# Shaping a nanobody against a DUF469 protein

## The starting design

The starting design is a 113-residue nanobody that lies across the strands and adjoining loops of its target, a DUF469 domain-containing protein from Alteromonadales (possibly just one domain of it).

Target: MNSVKNRRLRKKLYLDEFAMLGFEFSCTLNAKDSNDFDSLLSQLVEFVESRELSMGGGGDNTLFSAFICSDHRYKSVTDEDRAAITAWLDENTAIDNVIIGELIDANYGI

Starting nanobody: DVQLVESGGGLVQPGGSLRLSCAASESIFSSFFMAWYRQGPGEQRELVAVISNADFTNYADSVKGRFTISRDNAKNMVYLLMSNLRPEDTAVYYCNRLSGGPWGQGTQVTVSS

The two are predicted to dock like this:
Amino acid sequence: MNSVKNRRLRKKLYLDEFAMLGFEFSCTLNAKDSNDFDSLLSQLVEFVESRELSMGGGGDNTLFSAFICSDHRYKSVTDEDRAAITAWLDENTAIDNVIIGELIDANYGI
Amino acid sequence: DVQLVESGGGLVQPGGSLRLSCAASESIFSSFFMAWYRQGPGEQRELVAVISNADFTNYADSVKGRFTISRDNAKNMVYLLMSNLRPEDTAVYYCNRLSGGPWGQGTQVTVSS
Repeated sequence: MNSVKNRRLRKKLYLDEFAMLGFEFSCTLNAKDSNDFDSLLSQLVEFVESRELSMGGGGDNTLFSAFICSDHRYKSVTDEDRAAITAWLDENTAIDNVIIGELIDANYGI
Repeated sequence: DVQLVESGGGLVQPGGSLRLSCAASESIFSSFFMAWYRQGPGEQRELVAVISNADFTNYADSVKGRFTISRDNAKNMVYLLMSNLRPEDTAVYYCNRLSGGPWGQGTQVTVSS
């Protein structure tokens, strides 16, 4: 019994070479007020976007959590991207309690 | 489609305890960070607690020390143990994965003095 998925079907279903991997993270953003929180969040978003990635999720100045994925359809976050985001978060003194997830399929979660 | 069913809410006096449960479809549960959110009357939904796929946890300051999130991957369950409840904890509580997805109906927690 053979099951064959041609390129068109693989692309429609985001399979194989069309899979989109991303990762989750959670942290504390130690902002003193809402203006400080907005500034810190803007810096984080700017860094994420500088790698042609996008971020979904949110929180407040105590608990923040997000999912990172590529800005481009059919592209995945790489281990290099994950490491760069991790390093950025770890180097920022206003950010604590960083938890970084593994790369997972954005559509299928595995 | 993933379905999430929250339960365990109820009416409780201040200082009381409740344990909320969230049942999820088995296919995606163990790979995701899972979270509890709550929405009070006239308010936006807010993130309350997060548990990673490796059981690391983070909490909002408003509940830290009083709430405990946990998960049982074998049963595809997430729990929120709430203690020392206050009237301001009154809300509909929802579970979801951080990357989003359909919201369940939630479970109402009412803390009445």

Every structure and binding outcome here is computed; none is measured. Residues are numbered sequentially along each chain, not by an antibody scheme.

In CDR1, Phe33 lies against the target's Glu24, Phe25, Ile99 and Gly101, with a backbone hydrogen bond to Glu24, while Ser31 and Phe32 meet the target's C-terminal tail. In CDR2, Phe56 rests on the target's Ile99, and Asn58 hydrogen-bonds to the target's Ser26 and Asn97 backbone. The binder's Leu47, Val50 and Ala60 gather around the target's Leu63. In CDR3, Leu98 and Ser99 touch the target's Ser65 and Phe67, respectively.

Each variant carries mutations in the nanobody and is built on, and compared with, the running best.

## CDR2 and CDR3 along the target's strands

Variant 1, with Phe56Trp and Thr57Val, is expected to weaken binding greatly. Phe56 rests on the target's Ile99, which Thr57 only grazes. The mutations enlarge the ring and remove a hydroxyl, but the variant has no reliable pose to show which change matters.

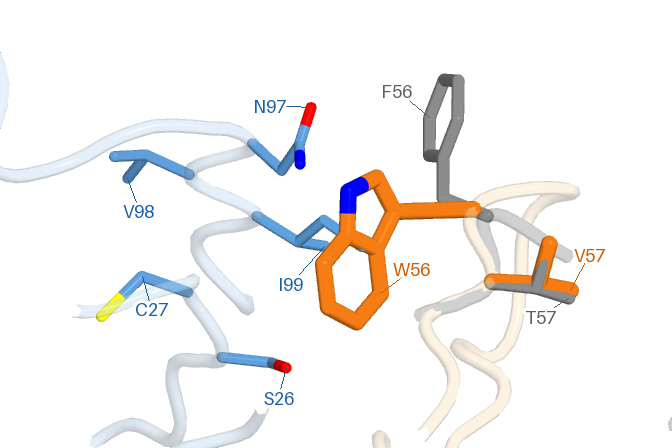
Phe56Trp and Thr57Val overlaid on the earlier pose near the target's Ser26, Asn97 and Ile99, with old side chains gray, new ones orange and target residues blue. In every panel, a dashed line is a polar contact in that particular model; some don't hold up in repeat predictions, and the text doesn't count them.

After Ser52Asp and Ser99Lys, the predicted interface is plausibly far less stable. Ser52 brushes the target's Ile99 and Ser99 touches its Phe67. Both mutations put a charge beside a nonpolar surface, which may be costly, though no dependable complex emerges to confirm it.

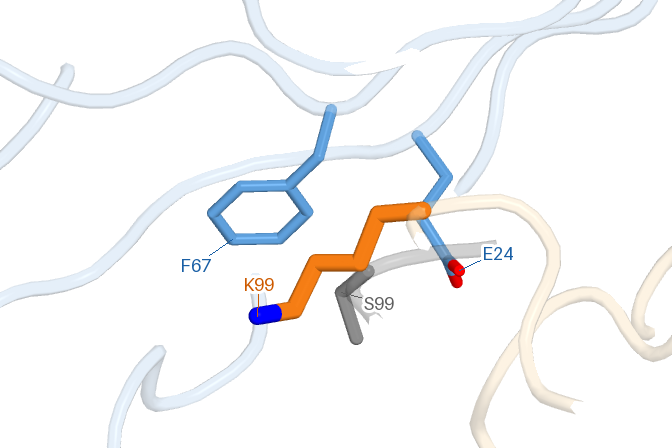
Ser99Lys overlaid on the earlier pose beside the target's Glu24 and Phe67.

When Leu98Ile and Ser99Arg are introduced, predicted binding improves. Ile98 keeps the contact with the target's Ser65 and adds Ala66. Arg99 still lies on the target's Phe67, but also reaches Ala106 and hydrogen-bonds to its backbone. Arginine suits such a site because its long stem can cover a ring while its tip donates hydrogen bonds. Although Asn58 loses touch with the target's Leu63, the pair is carried forward as the running best, with the credit shared.

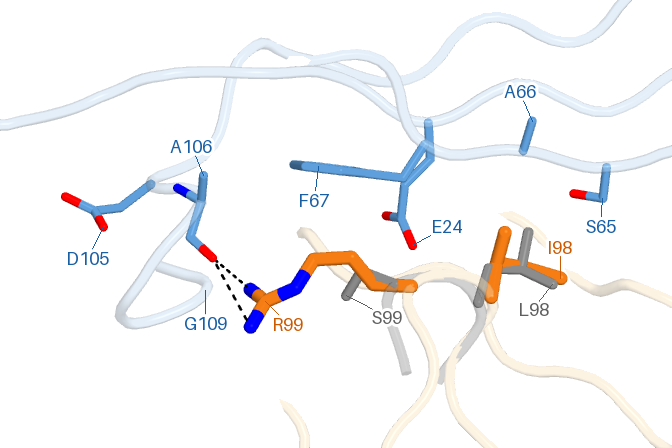
Leu98Ile and Ser99Arg near the target's Ser65, Ala66, Phe67 and Ala106.

Carrying Asn58Arg, Ile98Leu and Arg99Ser, the binder is predicted to interact far more weakly than the running best. It no longer settles into a credible pose. Because CDR3 has reverted, the variant is simply the starting design plus Asn58Arg. This suggests that a long, charged side chain cannot replace the compact amide that bonds to the target's Ser26 and Asn97.

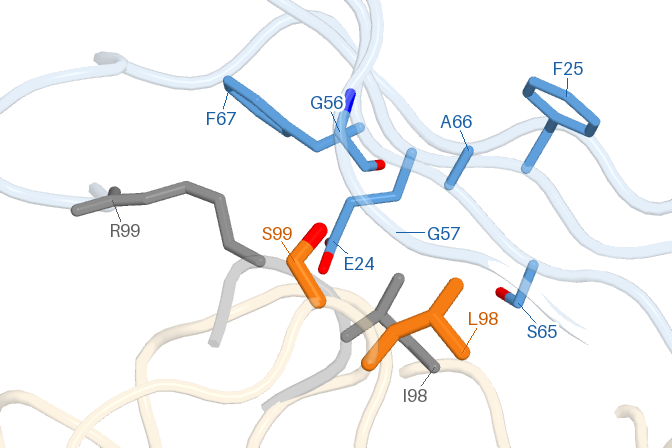
Arg99Ser and Ile98Leu overlaid on the earlier pose near the target's Ser65, Ala66 and Phe67.

## The aromatic residues and their neighbours

Following Phe33Leu, Ser52Tyr and Ile98Tyr, the target should be bound much less well, and the modelled pose changes. Leu33 leaves the patch around the target's Glu24 and Phe25 for Ser54, Met55 and Gly56. Tyr52 moves from the edge of the target's Ile99 to Cys69 and Asn107, and Tyr98 trades the target's Ser65 and Ala66 for Gly57 and Ala106. The new arrangement has hydrogen bonds of its own, but they apparently do not replace the original fit.

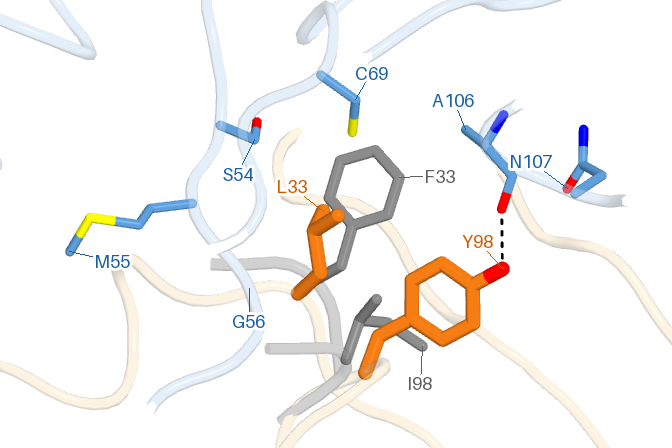
Phe33Leu and Ile98Tyr, with the old binder overlaid on the new pose, near the target's Ser54, Met55, Gly56 and Ala106.

The variant with Phe56Arg, Asn58Ala and Arg99Gly is severely impaired in predicted binding. Its placement is uncertain, so Arg56 cannot be judged against the ring it replaces on the target's Ile99. Alanine and glycine, however, cannot make the side-chain hydrogen bonds of Asn58 and Arg99, so anchors in both CDR2 and CDR3 are probably lost.

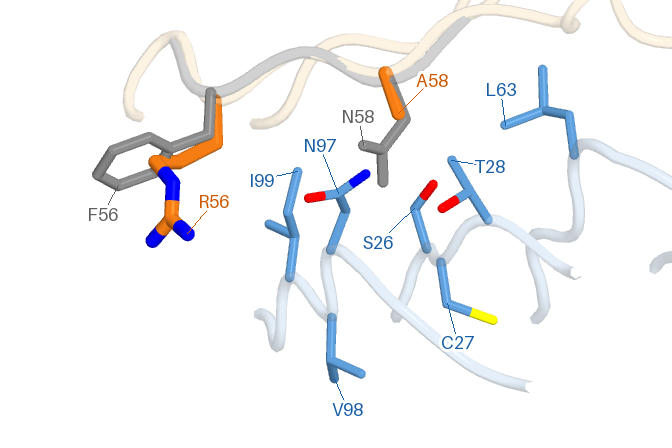
Asn58Ala and Phe56Arg overlaid on the earlier pose near the target's Ser26, Asn97 and Ile99.

Together, Phe32Trp, Asn53Arg and Arg99Lys are expected to weaken binding sharply. Phe32 lies on the target's Gly109, and Asn53 skims its Gly101 and Glu102; both replacements are bulkier. Lysine keeps the charge of Arg99 but lacks its flat, branched tip. With no trustworthy pose, the cause stays open.

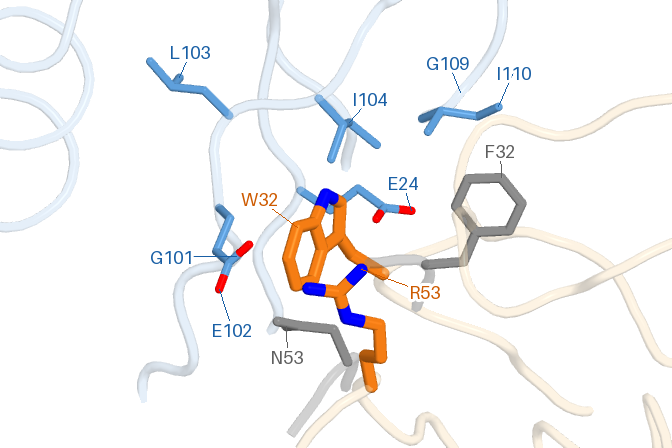
Phe32Trp and Asn53Arg overlaid on the earlier pose near the target's Gly101, Glu102 and Gly109.

With Phe32Trp, Asn58Leu and Ile98Phe, the modelled interface is plausibly much less stable. No clear binding mode is found. Leucine resembles asparagine in size but cannot hydrogen-bond to the target's Ser26, and the larger side chains at 32 and 98 may crowd the target's Gly109 and Ser65.

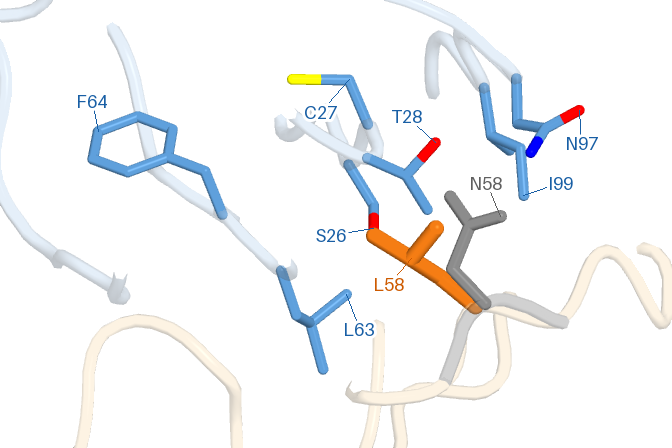
Asn58Leu overlaid on the earlier pose among the target's Ser26, Thr28 and Asn97.

When Phe32Tyr, Asn58Thr and Ile98Leu enter the running best, predicted binding declines steeply. These look like mild changes, yet the complex becomes uncertain. Threonine is polar but shorter than asparagine, and may be unable to bridge the target's Ser26 and Asn97. The added hydroxyl at 32 and shifted branch at 98 could also contribute.

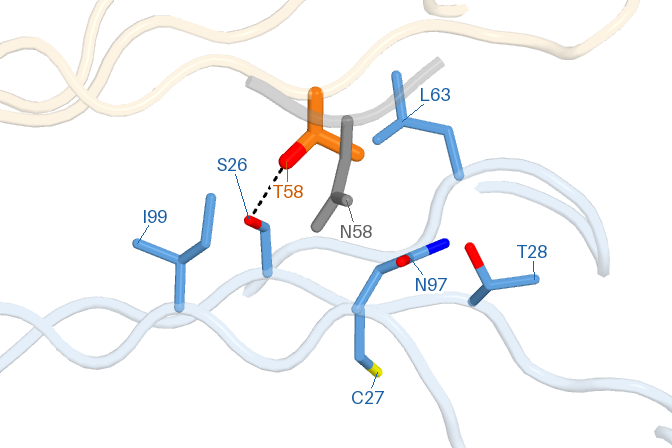
Asn58Thr near the target's Ser26, Thr28 and Asn97.

Carrying Phe33Tyr, Ile98Tyr and Arg99Lys, the binder is predicted to hold the target far more weakly. There is no firm pose to inspect. Phe33 sits closely against the target's Phe25, Ile99 and Gly101, where an extra hydroxyl might not fit, but both CDR3 residues facing the target's Ser65 to Phe67 stretch change too.

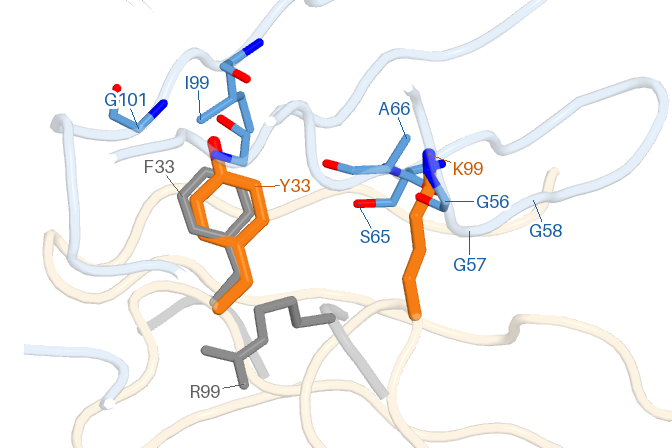
Phe33Tyr and Arg99Lys overlaid on the earlier pose near the target's Glu24, Ser65, Ala66 and Ile99.

## Contacts around the target's Ile99 and Phe67

Following Phe56Trp and Arg99His, the target should be bound about as well as before. Trp56 keeps the contact with the target's Ile99, so tryptophan can be accommodated here. His99 gives up the target's Phe67 and Ala106 for Gly56. New contacts, from Ile28 to the target's Tyr108 and from Phe32 to its Glu24, may compensate. The running best is unchanged.

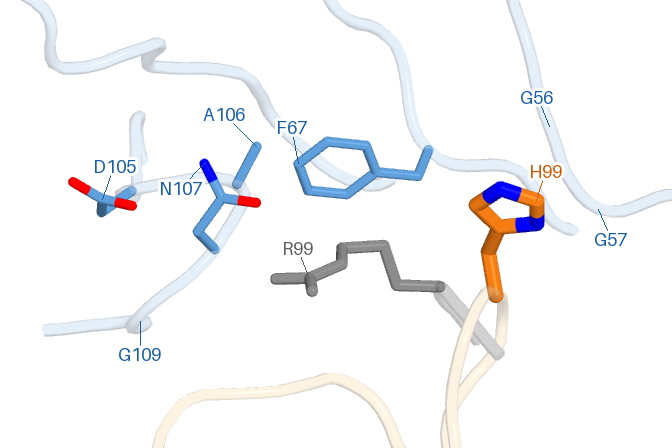
Arg99His near the target's Gly56, Phe67 and Ala106.

The variant with Ser31Lys, Ala54Asp and Phe56Arg is improved in predicted binding. Ser31 only skims the target's tail in the running best, whereas Lys31 rests on Gly109. Arg56 preserves the contact with the target's Ile99 and adds a hydrogen bond to the Ile100 backbone, something a phenyl ring cannot offer. Position 54 has no lasting contact before or after. The gain plausibly comes from 31 and 56, though neither is isolated, and all three mutations join the running best.

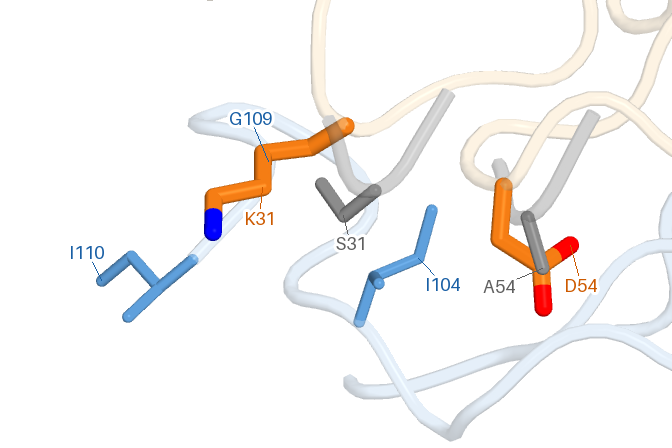
Ser31Lys and Ala54Asp, with the target's Ile104, Gly109 and Ile110.

The combination of Arg56Gly, Ile98Leu and Arg99Ser is expected to weaken binding markedly. Gly56 hardly reaches the target's Ile99 and loses the bond to Ile100. Leu98 keeps the target's Ser65 but not Ala66, and Ser99 makes no persistent contact. Leu47 and Val50 also lose the target's Phe64 and Ser26, respectively, suggesting that the loosening spreads beyond the mutated sites.

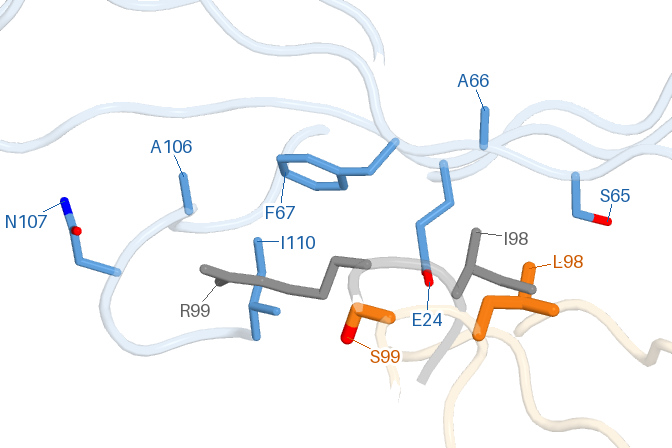
Ile98Leu and Arg99Ser near the target's Ser65, Ala66, Phe67 and Ala106.

After Asn58Gln and Arg99Phe, the predicted interface is plausibly far less stable. Glutamine keeps the amide but extends it by one carbon, perhaps overshooting the target's Ser26 and Asn97. Phenylalanine could lie on the target's Phe67, but its ring cannot hydrogen-bond to Ala106. No reliable pose is available to check either idea.

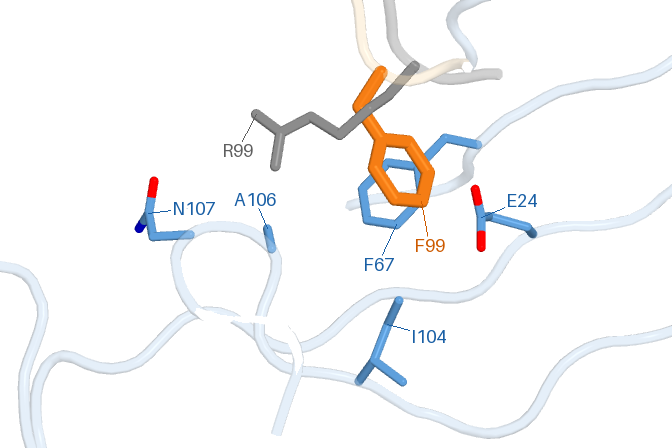
Arg99Phe overlaid on the earlier pose beside the target's Phe67 and Ala106.

When Phe32Glu, Val50Pro and Ser52Met are introduced, computed binding falls heavily. The binder finds no convincing position. Glutamate puts a charge where a ring covered the target's Ile104 and Gly109, and methionine adds bulk near its Ile99. Proline, replacing a valine that touches the target's Ser26 and Leu63, may also distort the binder's own strand.

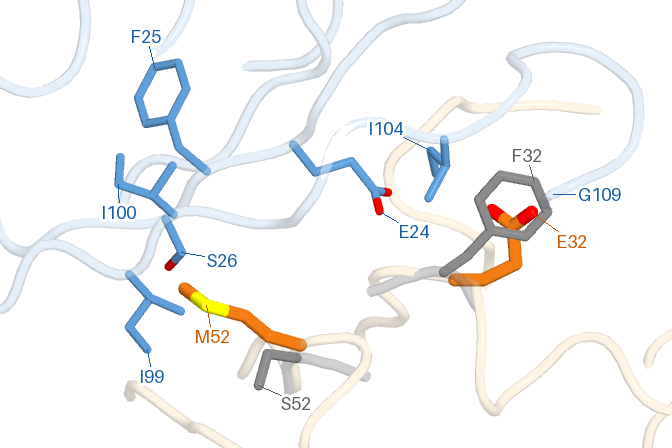
Phe32Glu and Ser52Met overlaid on the earlier pose near the target's Ile99, Ile104 and Gly109.

Carrying Ile98His and Arg99Gln, the binder is predicted to form a much weaker interaction. Histidine substitutes a polar ring for the branched hydrocarbon on the target's Ser65 and Ala66, and glutamine may be too short to span its Phe67 and Ala106. The pose is unresolved, so these remain inferences.

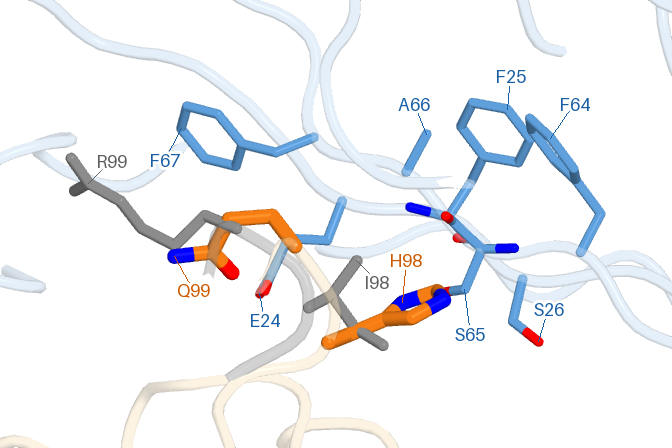
Arg99Gln and Ile98His overlaid on the earlier pose near the target's Ser65, Ala66 and Phe67.

## CDR1 and the target's tail

Following Lys31Tyr and Phe32Tyr, the target should be bound far less well. Both original residues lie on the target's Gly109, and Phe32 also covers its Ile104. Adjacent tyrosines may be too bulky, or bury a hydroxyl without a partner, but no dependable structure distinguishes these possibilities.

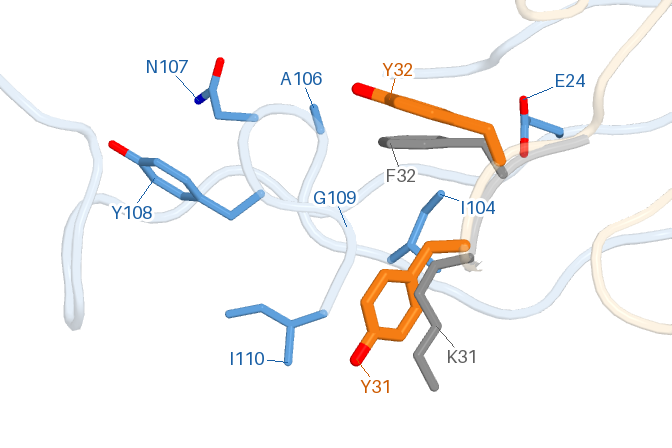
Phe32Tyr and Lys31Tyr overlaid on the earlier pose near the target's Ile104, Tyr108 and Gly109.

The variant with Ser30Arg and Asn53Ser is improved in predicted binding. Ser30 has no lasting contact, but Arg30 reaches the target's Gly109 and hydrogen-bonds to the Tyr108 backbone. Its neighbour Lys31 gains contact with the target's Ile104 and a backbone-to-backbone hydrogen bond with Gly109. Position 53 stays essentially clear of the target, so Arg30 is the likelier contributor, though it is not tested alone. Both mutations are kept.

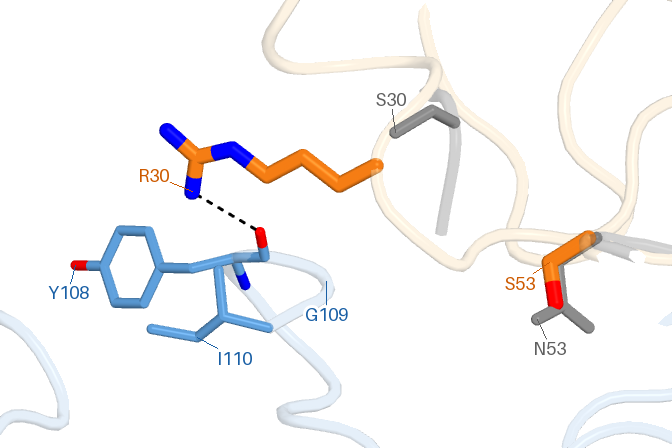
Ser30Arg and Asn53Ser, with the target's Tyr108, Gly109 and Ile110.

## What the target wants from a binder

The best design overall combines Ser30Arg, Ser31Lys, Asn53Ser, Ala54Asp, Phe56Arg, Leu98Ile and Ser99Arg. It is predicted to bind far better than the starting design, with a confidently modelled interface.

Final nanobody: DVQLVESGGGLVQPGGSLRLSCAASESIFRKFFMAWYRQGPGEQRELVAVISSDDRTNYADSVKGRFTISRDNAKNMVYLLMSNLRPEDTAVYYCNRIRGGPWGQGTQVTVSS

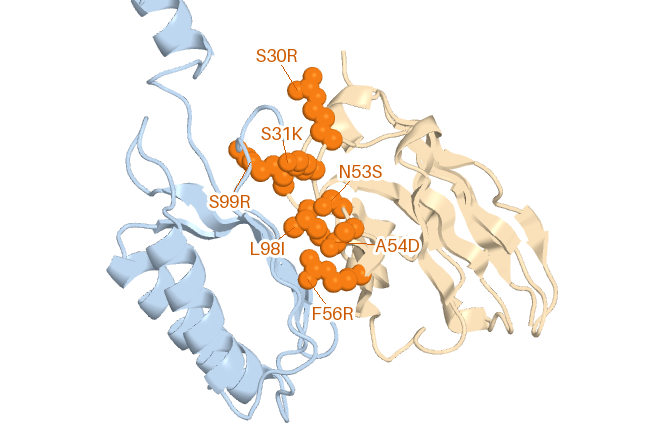
The whole final complex, with the target pale blue, the binder pale orange and side chains that differ from the start as orange spheres.

The predictions favor a largely nonpolar centre. Phe33 covers the target's Phe25 and Ile99, while Phe32 now spans its Phe67, Ile104 and tail. Ile98 fits against the target's Ser65 and Ala66, and Leu47, Val50 and Ala60 surround its Leu63. Among these packing contacts, the short amide of Asn58 bridges the target's Ser26 and Asn97.

Around that centre, they favor long, positively charged side chains that both pack and donate hydrogen bonds. Arg30, Arg56 and Arg99 reach the target's backbone at Tyr108, Ile100 and Ala106, respectively, and Lys31 forms a salt bridge with the target's Glu102. Positions 53 and 54 show little direct role.

The predictions argue against replacing Phe32, Phe33 or Asn58, even conservatively, against rings at 98, and against trimming 56 and 99 to glycine or serine. Every variant with such changes is predicted to bind far worse, although each carries other mutations too, so these cautions apply more firmly to the combinations than to any single residue.